# Tuning a nanobody against a GIY-YIG domain protein

A cysteine sits in a short helical stretch of this target, its sulfur a greasy spot among serines, acids and lysines. That mostly polar patch belongs to a GIY-YIG domain-containing protein from Candidatus Nitrosotenuis uzonensis, and the binder facing it is a nanobody. Every structure and binding effect described here is a computational prediction, not a measurement.

The target, possibly one domain of the full protein: MSTELAWSDWLDFSQEQISMVPESSGVYMMHAAMKILYIGGSSNIKGSVSELASKECTCNAKRFKYAKTADYKQEAGRLIQEYKQKHGGSMPICM

The starting nanobody: EVQLVESGGGLVQAGGSLRLSCVASGIDIGNYASAWYRQPPGNERDWVATIFWTITNYADSVKGRFTVSRDNAKNTLYLQMNSLEPEDTATYYCWDNREDIWGQGTLVTVSS

Predicted structure:
Amino acid sequence: MSTELAWSDWLDFSQEQISMVPESSGVYMMHAAMKILYIGGSSNIKGSVSELASKECTCNAKRFKYAKTADYKQEAGRLIQEYKQKHGGSMPICM
Amino acid sequence: EVQLVESGGGLVQAGGSLRLSCVASGIDIGNYASAWYRQPPGNERDWVATIFWTITNYADSVKGRFTVSRDNAKNTLYLQMNSLEPEDTATYYCWDNREDIWGQGTLVTVSS
């Protein structure tokens, strides 16, 4: 059974675009140079992405996208496992 | 043309203070993450502090002693360094996310 996430477009990792992100629950991921740096989920997407923009590793992201979902813990876990399967068990570099 | 120019480095005694400045041109640093890094002699470049909008984060080694701030009207990033220790000796670099660019660096030497 597929649970389709309604992903946003890849957005610029800027204050301007992050300010438009909803405060609702959901999942997100961010990348630089076509490499996924972080995959996460939280009860407040905007707050989490804003904080990550100021953190050591994730501040290097160029783009991010998000999807609203009430099931953010389960969806984030699924996305992380999918990443690991494609990358020999490795986590994204900022995790 | 995009440039970051650091200044304010110098020689200071342990326990002293310095304020570094980074003047940006060609980009608006207020819209992206900006950071300070440092490279101790003979070592790799280490992260020091990041500011995004109003949110700041610091390396554990400098937390409580260093403060990053930004004056958007002057397009300038600051690093206030207090209670300096000899291990803070390094070339300090300004960085901005928008263009993934670095300044030329400013040398800070802390003597015991």

Residues are numbered sequentially along each chain, without an antibody numbering scheme. The nanobody's CDR1 loop meets the target around Asp12 to Glu16, CDR2 lies along the helix carrying Ser50 to Ser54, and CDR3 reaches Cys59 to Lys62. Each mutant is built on, and compared with, the best design so far.

## Thr50→Lys

The binder's Thr50, in CDR2, rests against the target's Ser54 and Cys59. If it became lysine, binding would probably be severely compromised. The mutant finds no reliable placement on the target, likely because a long, charged chain cannot fit where a compact threonine does. Thr50 stays.

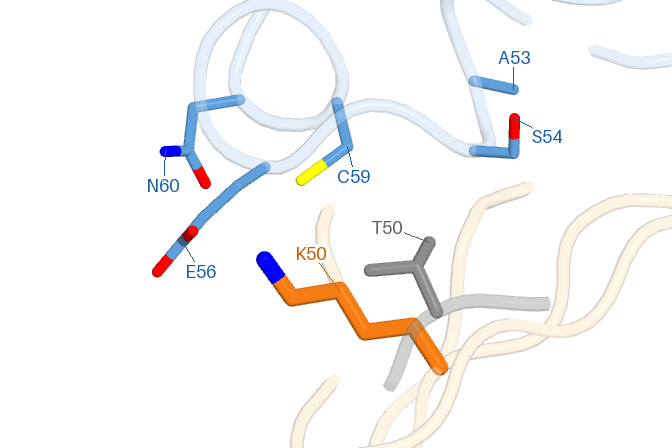
Thr50→Lys near the target's Ser54 and Cys59, with the old side chain gray, the new one orange and target residues blue. In every panel, a dashed line is a polar contact in that particular model; a bond that most other predictions lack is treated as absent in the text.

## Gly30→Tyr

Gly30, in CDR1, only grazes the target's Gln15. With tyrosine installed, the nanobody is predicted to be a superior binder. The new ring lies against Gln15, plausibly adding contact surface where glycine has no side chain to offer. Tyr30 is carried forward.

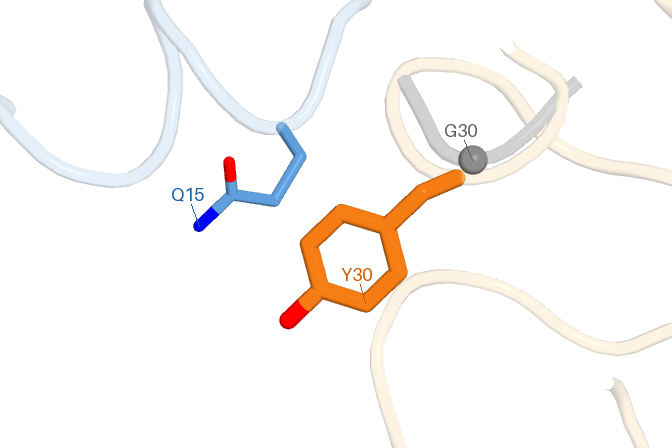
Gly30→Tyr beside the target's Gln15.

## Asp28→Asn, Ala33→Ser and Ile55→Tyr

In CDR1, Asp28 has no lasting target contact, and Ala33 brushes the target's Ala53 and Cys59. Ile55, in CDR2, leans on the target's Ser50, Glu51 and Ser54. Predicted affinity for this mutant is improved.

Asn28 remains out of contact, while Ser33 hydrogen-bonds to the backbone of the target's Ala53. Tyr55 covers Ser50 and Glu51, and the binder's Asn57 loses its hydrogen bond to Glu51. The new hydroxyl and the broader ring could both help, but their effects cannot be separated. All three changes are kept.

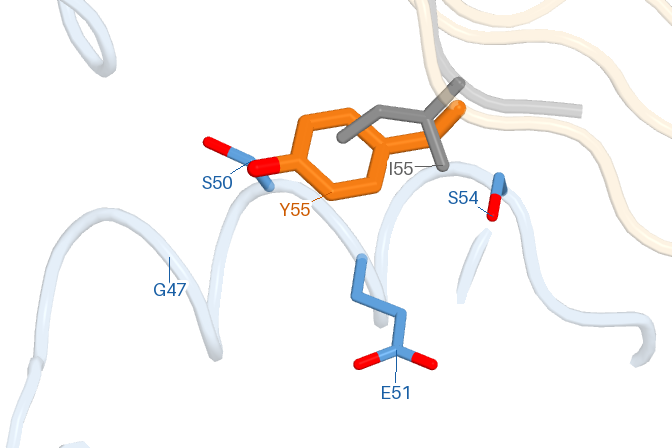
Ile55→Tyr with the target's Ser50, Glu51 and Ser54.

## Phe52→Leu

Phe52, in CDR2, nestles among the target's Ser14, Gln15, Ile18, Ser50, Ala53 and Ser54. Modelled engagement of the target by the leucine mutant wanes sharply, and no convincing complex forms. Leucine is hydrophobic too, so the missing ingredient is probably a flat ring wide enough to bridge these two stretches of the target. Phe52 is retained.

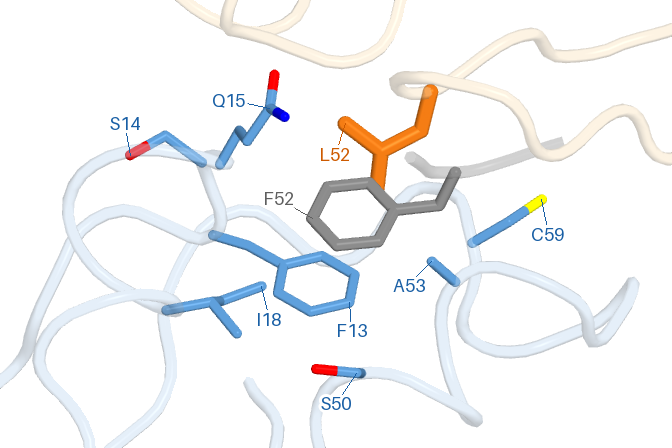
Phe52→Leu among the target's Gln15, Ile18, Ser50 and Ala53.

## Trp53→Ile and Trp95→Ile

The binder's Trp53, in CDR2, touches the target's Gln15, and Trp95, in CDR3, covers Cys59 and Asn60. If both became isoleucine, binding would probably be much weaker.

Ile53 still reaches Gln15, but Ile95 loses hold of the target. A new salt bridge from the binder's Asp100 to the target's Lys62 does not make up the difference. Uncovering Cys59 and Asn60 is a likely cost, though either change could contribute. Both tryptophans stay.

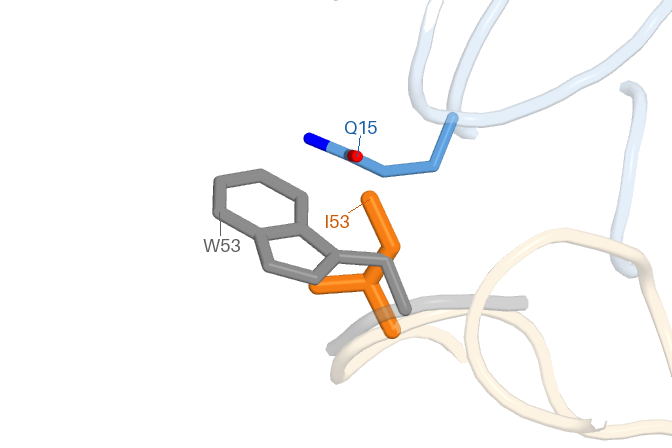
Trp53→Ile next to the target's Gln15.

## Phe52→Val

This change again replaces the ring seated between the target's Gln15, Ile18 and the Ser50 helix. With valine installed, the nanobody is expected to be a far inferior binder, and it has no dependable binding position. Valine is smaller even than leucine and presumably leaves the hollow unfilled. The change is dropped.

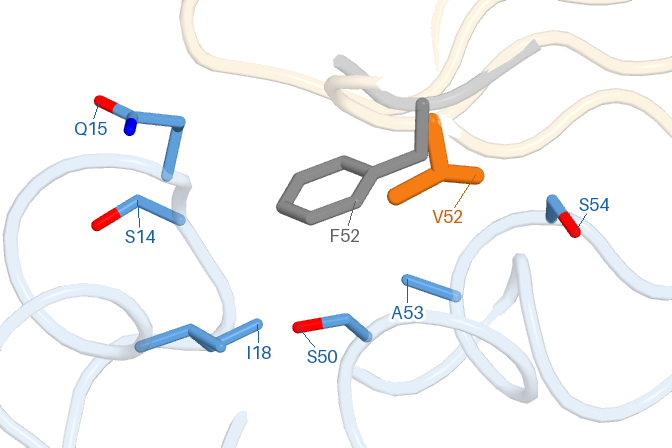
Phe52→Val laid onto the earlier design's pose, near the target's Gln15, Ile18 and Ala53.

## Tyr55→Val

The binder's Tyr55 lies over the target's Ser50 and Glu51. Computed affinity for the valine mutant is badly compromised, with no trustworthy complex to inspect. The original isoleucine supports an interface here, so a ring is not strictly required. Valine may simply be too short to reach the helix. Tyr55 remains.

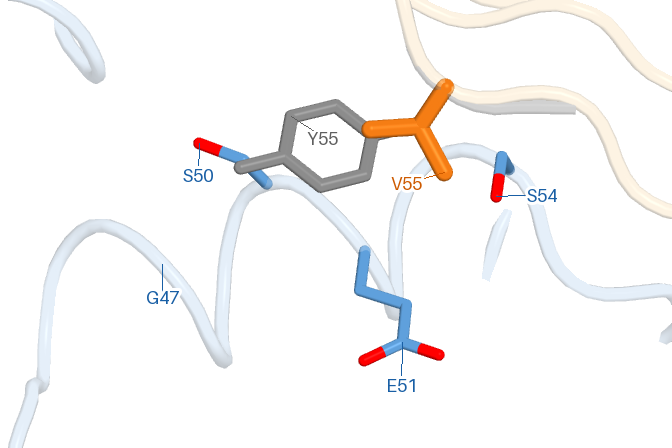
Tyr55→Val laid onto the earlier design's pose, by the target's Ser50 and Glu51.

## Tyr32→Phe, Asn57→Asp and Asp100→Glu

Tyr32, in CDR1, hydrogen-bonds to the target's Asp12 and lies along Asp12, Phe13 and Ser14. Asn57, in CDR2, hydrogen-bonds to the target's Ser54, and Asp100, in CDR3, skims its Lys62. Predicted engagement by this mutant wanes.

Asp57 and Glu100 form salt bridges with the target's Lys55 and Lys62, respectively. However, the bond to Ser54 is gone, and Phe32, lacking a hydroxyl, keeps only Ser14. Surface salt bridges compete with water and may be worth less than the contacts surrendered. None of the changes is kept.

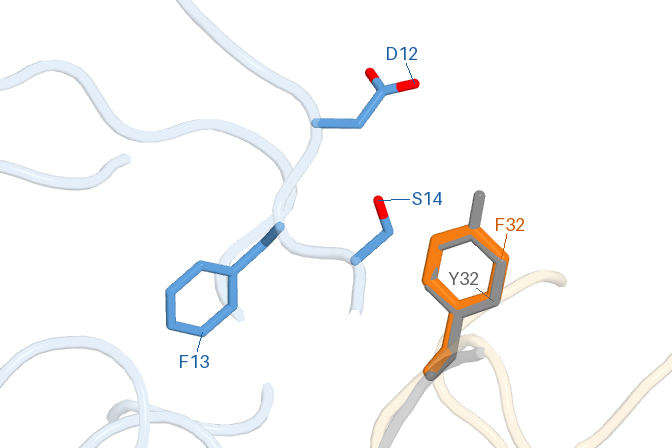
Tyr32→Phe alongside the target's Asp12, Phe13 and Ser14.

## Tyr32→His, Phe52→Val and Asn57→Gln

The binder's Tyr32 holds the target's Asp12 loop, Phe52 sits by Ile18, and Asn57 bonds to Ser54. If all three were changed, binding would probably fall steeply. The model cannot settle on a complex. Valine at 52 does that on its own, so little can be learned about the other two changes. All are discarded.

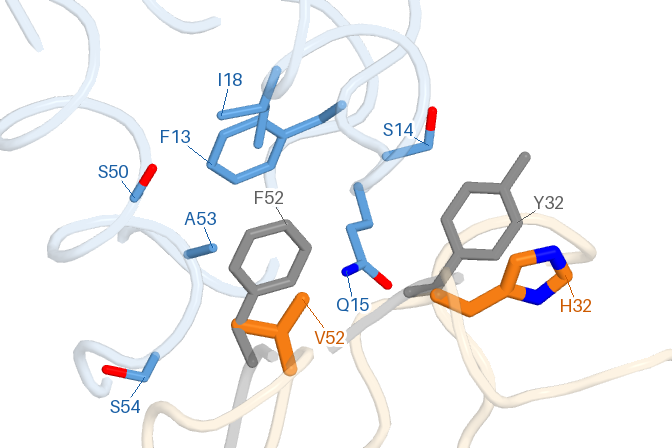
Phe52→Val and Tyr32→His near the target's Phe13, Ser14, Gln15 and Ile18.

## Arg98→Lys and Glu99→Asp

In CDR3, Arg98 just brushes the target's Lys62, and Glu99 makes no persistent contact. With these charge-preserving changes installed, the nanobody is predicted to be a stronger binder. Lys98 has no steady partner and Asp99 only skims Lys62, so their contacts do not explain the gain. Both join the best design so far.

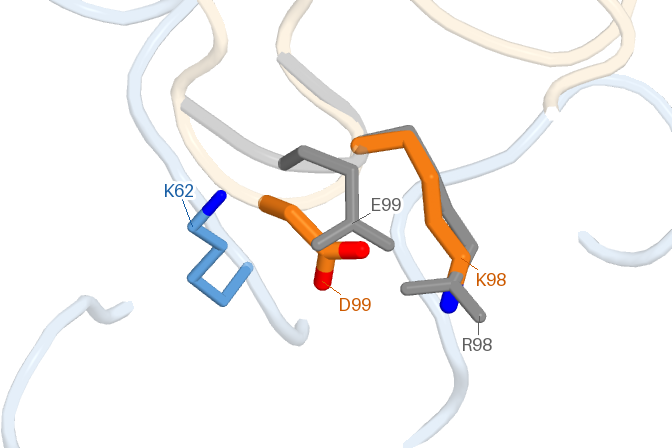
Arg98→Lys and Glu99→Asp near the target's Lys62.

## Trp95→Phe

The binder's Trp95 spreads across the target's Cys59 and Asn60. Predicted affinity for the phenylalanine mutant is greatly reduced.

Phe95 hardly reaches Asn60 and loses Cys59, while the binder's Ser33 shifts its backbone partner from the target's Ala53 to Cys59. Being aromatic seems insufficient here: the site probably needs the reach of tryptophan's double ring, which also fits the loss of contact with isoleucine. Trp95 stays.

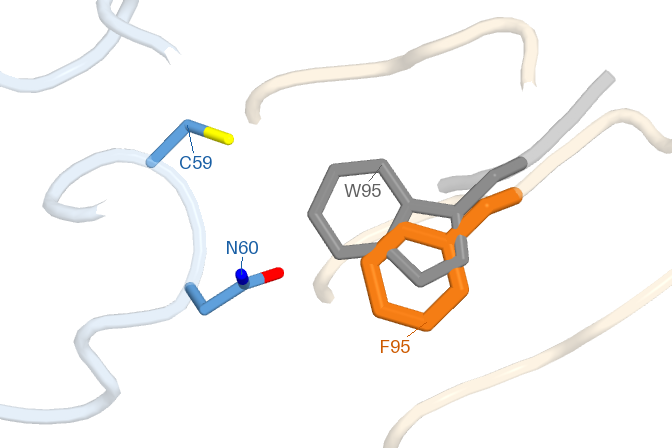
Trp95→Phe facing the target's Cys59 and Asn60.

## Tyr30→Phe, Tyr32→Phe and Tyr55→His

These binder tyrosines meet the target's Gln15, its Asp12 loop, and its Ser50 and Glu51, respectively. Computed engagement by the mutant drops sharply, and no credible placement emerges. Phe32 cannot make the hydrogen bond to Asp12, and His55 is smaller and more polar than tyrosine, but no single change can be blamed. The tyrosines remain.

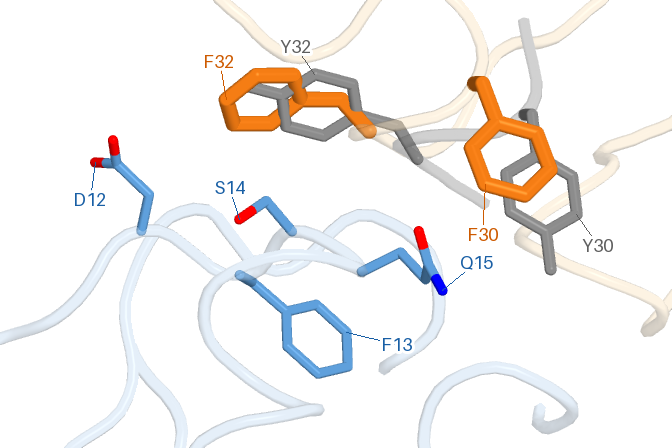
Tyr32→Phe and Tyr30→Phe with the target's Asp12, Phe13, Ser14 and Gln15.

## Tyr55→His, Trp95→Val and Asp99→Glu

The binder's Tyr55 covers the target's Ser50 and Glu51, Trp95 covers Cys59 and Asn60, and Asp99 grazes Lys62. If these changes were made, binding would probably be heavily compromised. The predicted complex is unreliable. Since even phenylalanine falls short at 95, valine is a natural suspect, though His55 and the return to Glu99 may add to the damage. Nothing is carried forward.

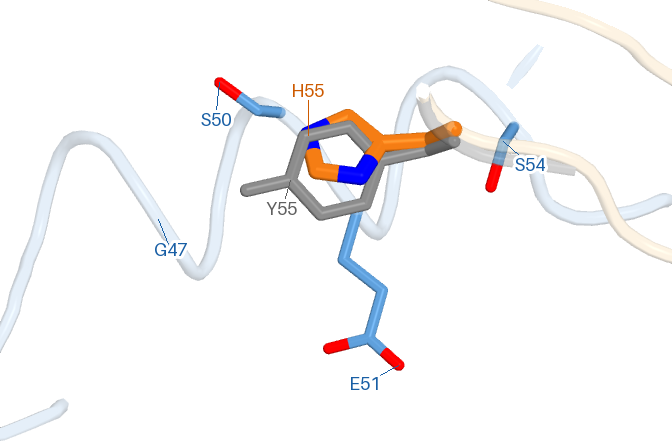
Tyr55→His laid onto the earlier design's pose, beside the target's Ser50, Glu51 and Ser54.

## Ser33→Ile, Asn57→Gln and Asp99→Asn

The binder's Ser33 bonds to the backbone of the target's Ala53, Asn57 bonds to both the backbone and side chain of Ser54, and Asp99 lightly touches Lys62. With all three replaced, the nanobody is expected to bind far less well.

Ile33 presses against the target's Phe13, Ala53 and Cys59, and Gln57 against Ser54 and Lys55, but their predecessors' hydrogen bonds vanish. Asn99 is out of contact. The binder's Lys98 gains a salt bridge to the target's Asp12, while Tyr32 lets go of that residue and Asn31 loses Glu16. The added bulk may push CDR1 out of register. The changes are dropped.

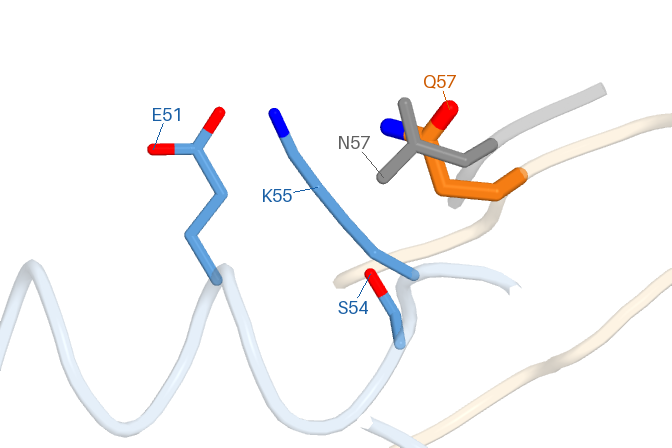
Asn57→Gln by the target's Glu51, Ser54 and Lys55.

## Asn31→Ser

Asn31, in CDR1, makes a backbone-to-backbone hydrogen bond with the target's Gln15 and also bonds to the backbone of Glu16. Predicted affinity for the serine mutant is essentially unaltered. Ser31 keeps the Gln15 bond, which needs no particular side chain, and losing the Glu16 bond apparently costs little. With no clear gain, Asn31 stays.

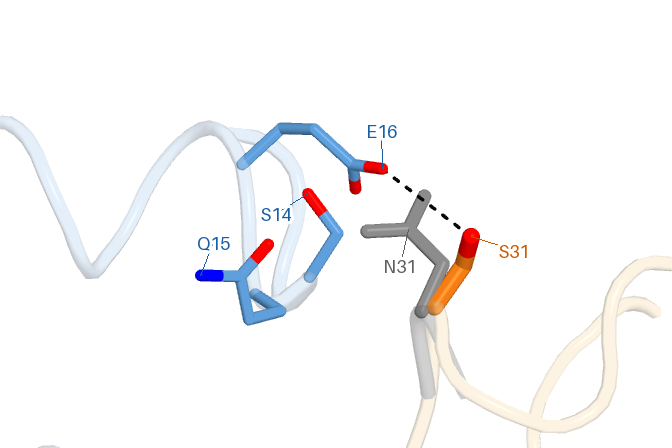
Asn31→Ser next to the target's Gln15 and Glu16.

## Asn31→Lys, Phe52→Gln and Tyr55→His

The binder's Asn31 bonds to the target's backbone at Gln15 and Glu16, Phe52 fills the hollow beside Ile18, and Tyr55 rests on Ser50 and Glu51. Modelled engagement by this mutant falls steeply, leaving no well-defined complex. A flexible, polar glutamine in place of the ring at 52 is a likely cause, although this mutant does not isolate it. None of the three is kept.

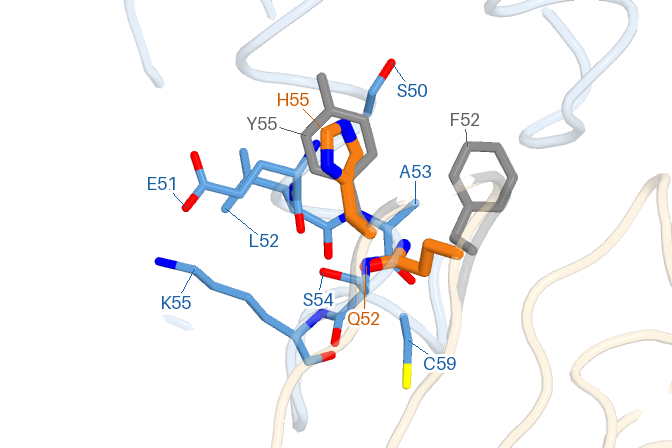
Phe52→Gln and Tyr55→His laid onto the earlier design's pose, along the target's Ser50 to Lys55.

## Phe52→Tyr, Asp99→Tyr and Asp100→Gly

The binder's Phe52 spans the target's Ser14, Gln15, Ile18 and the Ser50 helix. Asp99 brushes the target's Lys62, and Asp100 by now forms a salt bridge with it. If all three changes were made, binding would probably be weaker.

Tyr52 keeps the ring's contacts except Ser14, which supports the idea that this hollow suits an aromatic shape. Tyr99 and Gly100 only graze Lys62, though the backbone of the binder's Lys98 gains a hydrogen bond to it. The lost salt bridge, the extra hydroxyl at 52, or both could explain the decline. The changes are not adopted.

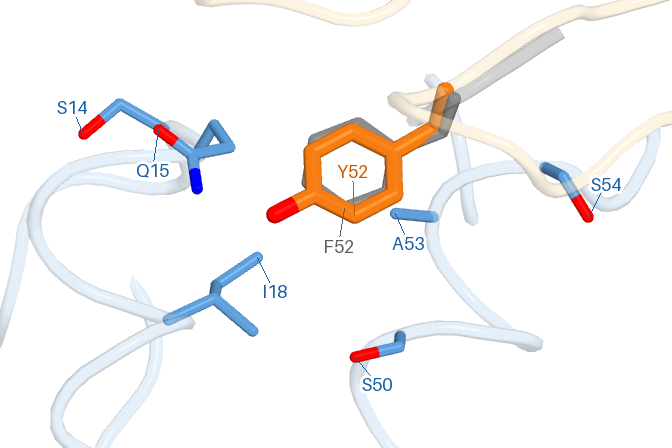
Phe52→Tyr among the target's Ser14, Gln15, Ile18, Ser50, Ala53 and Ser54.

## What this target wants from a binder

The best design overall carries Asp28→Asn, Gly30→Tyr, Ala33→Ser, Ile55→Tyr, Arg98→Lys and Glu99→Asp. It has a confidently modelled interface and is predicted to bind far better than the starting nanobody.

Its sequence: EVQLVESGGGLVQAGGSLRLSCVASGINIYNYSSAWYRQPPGNERDWVATIFWTYTNYADSVKGRFTVSRDNAKNTLYLQMNSLEPEDTATYYCWDNKDDIWGQGTLVTVSS

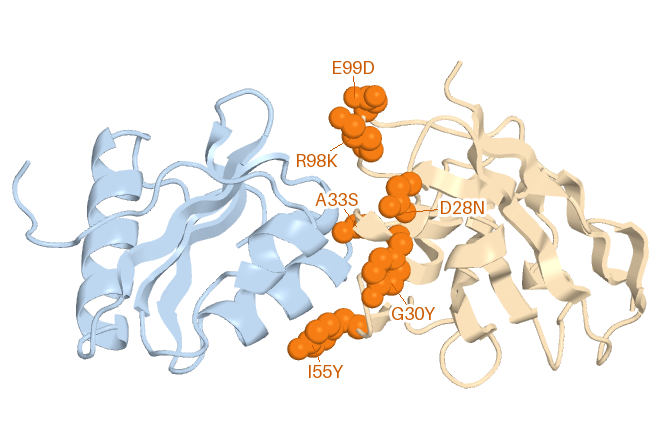
The final complex, with the target pale blue, the binder pale orange and side chains that differ from the start as orange spheres.

The predictions favor large aromatic side chains spread over this polar surface. Phenylalanine at binder position 52 fills the hollow by the target's Ile18 and Ala53, and tryptophan at 95 covers Cys59 and Asn60. Tyrosine at 30 adds contact with the target's Gln15, and position 55 needs enough reach to meet Ser50 and Glu51, as tyrosine has.

Around those rings, the favored design places well-fitted polar groups. The binder's Tyr32 bonds to the target's Asp12, Ser33 to Ala53, and Asn57 to Ser54, although these were only changed in combinations. Its Asn97, never varied, bonds to the target's Cys59, Ala61 and Lys62, and Asp100 pairs with that lysine. Position 31 accepts serine as readily as asparagine.

The predictions argue against smaller side chains at binder positions 52 and 95, valine at 55, and a long, charged residue in place of the compact Thr50. They also discourage trading close packing and hydrogen bonds for surface salt bridges, which never make up for those losses in these mutants.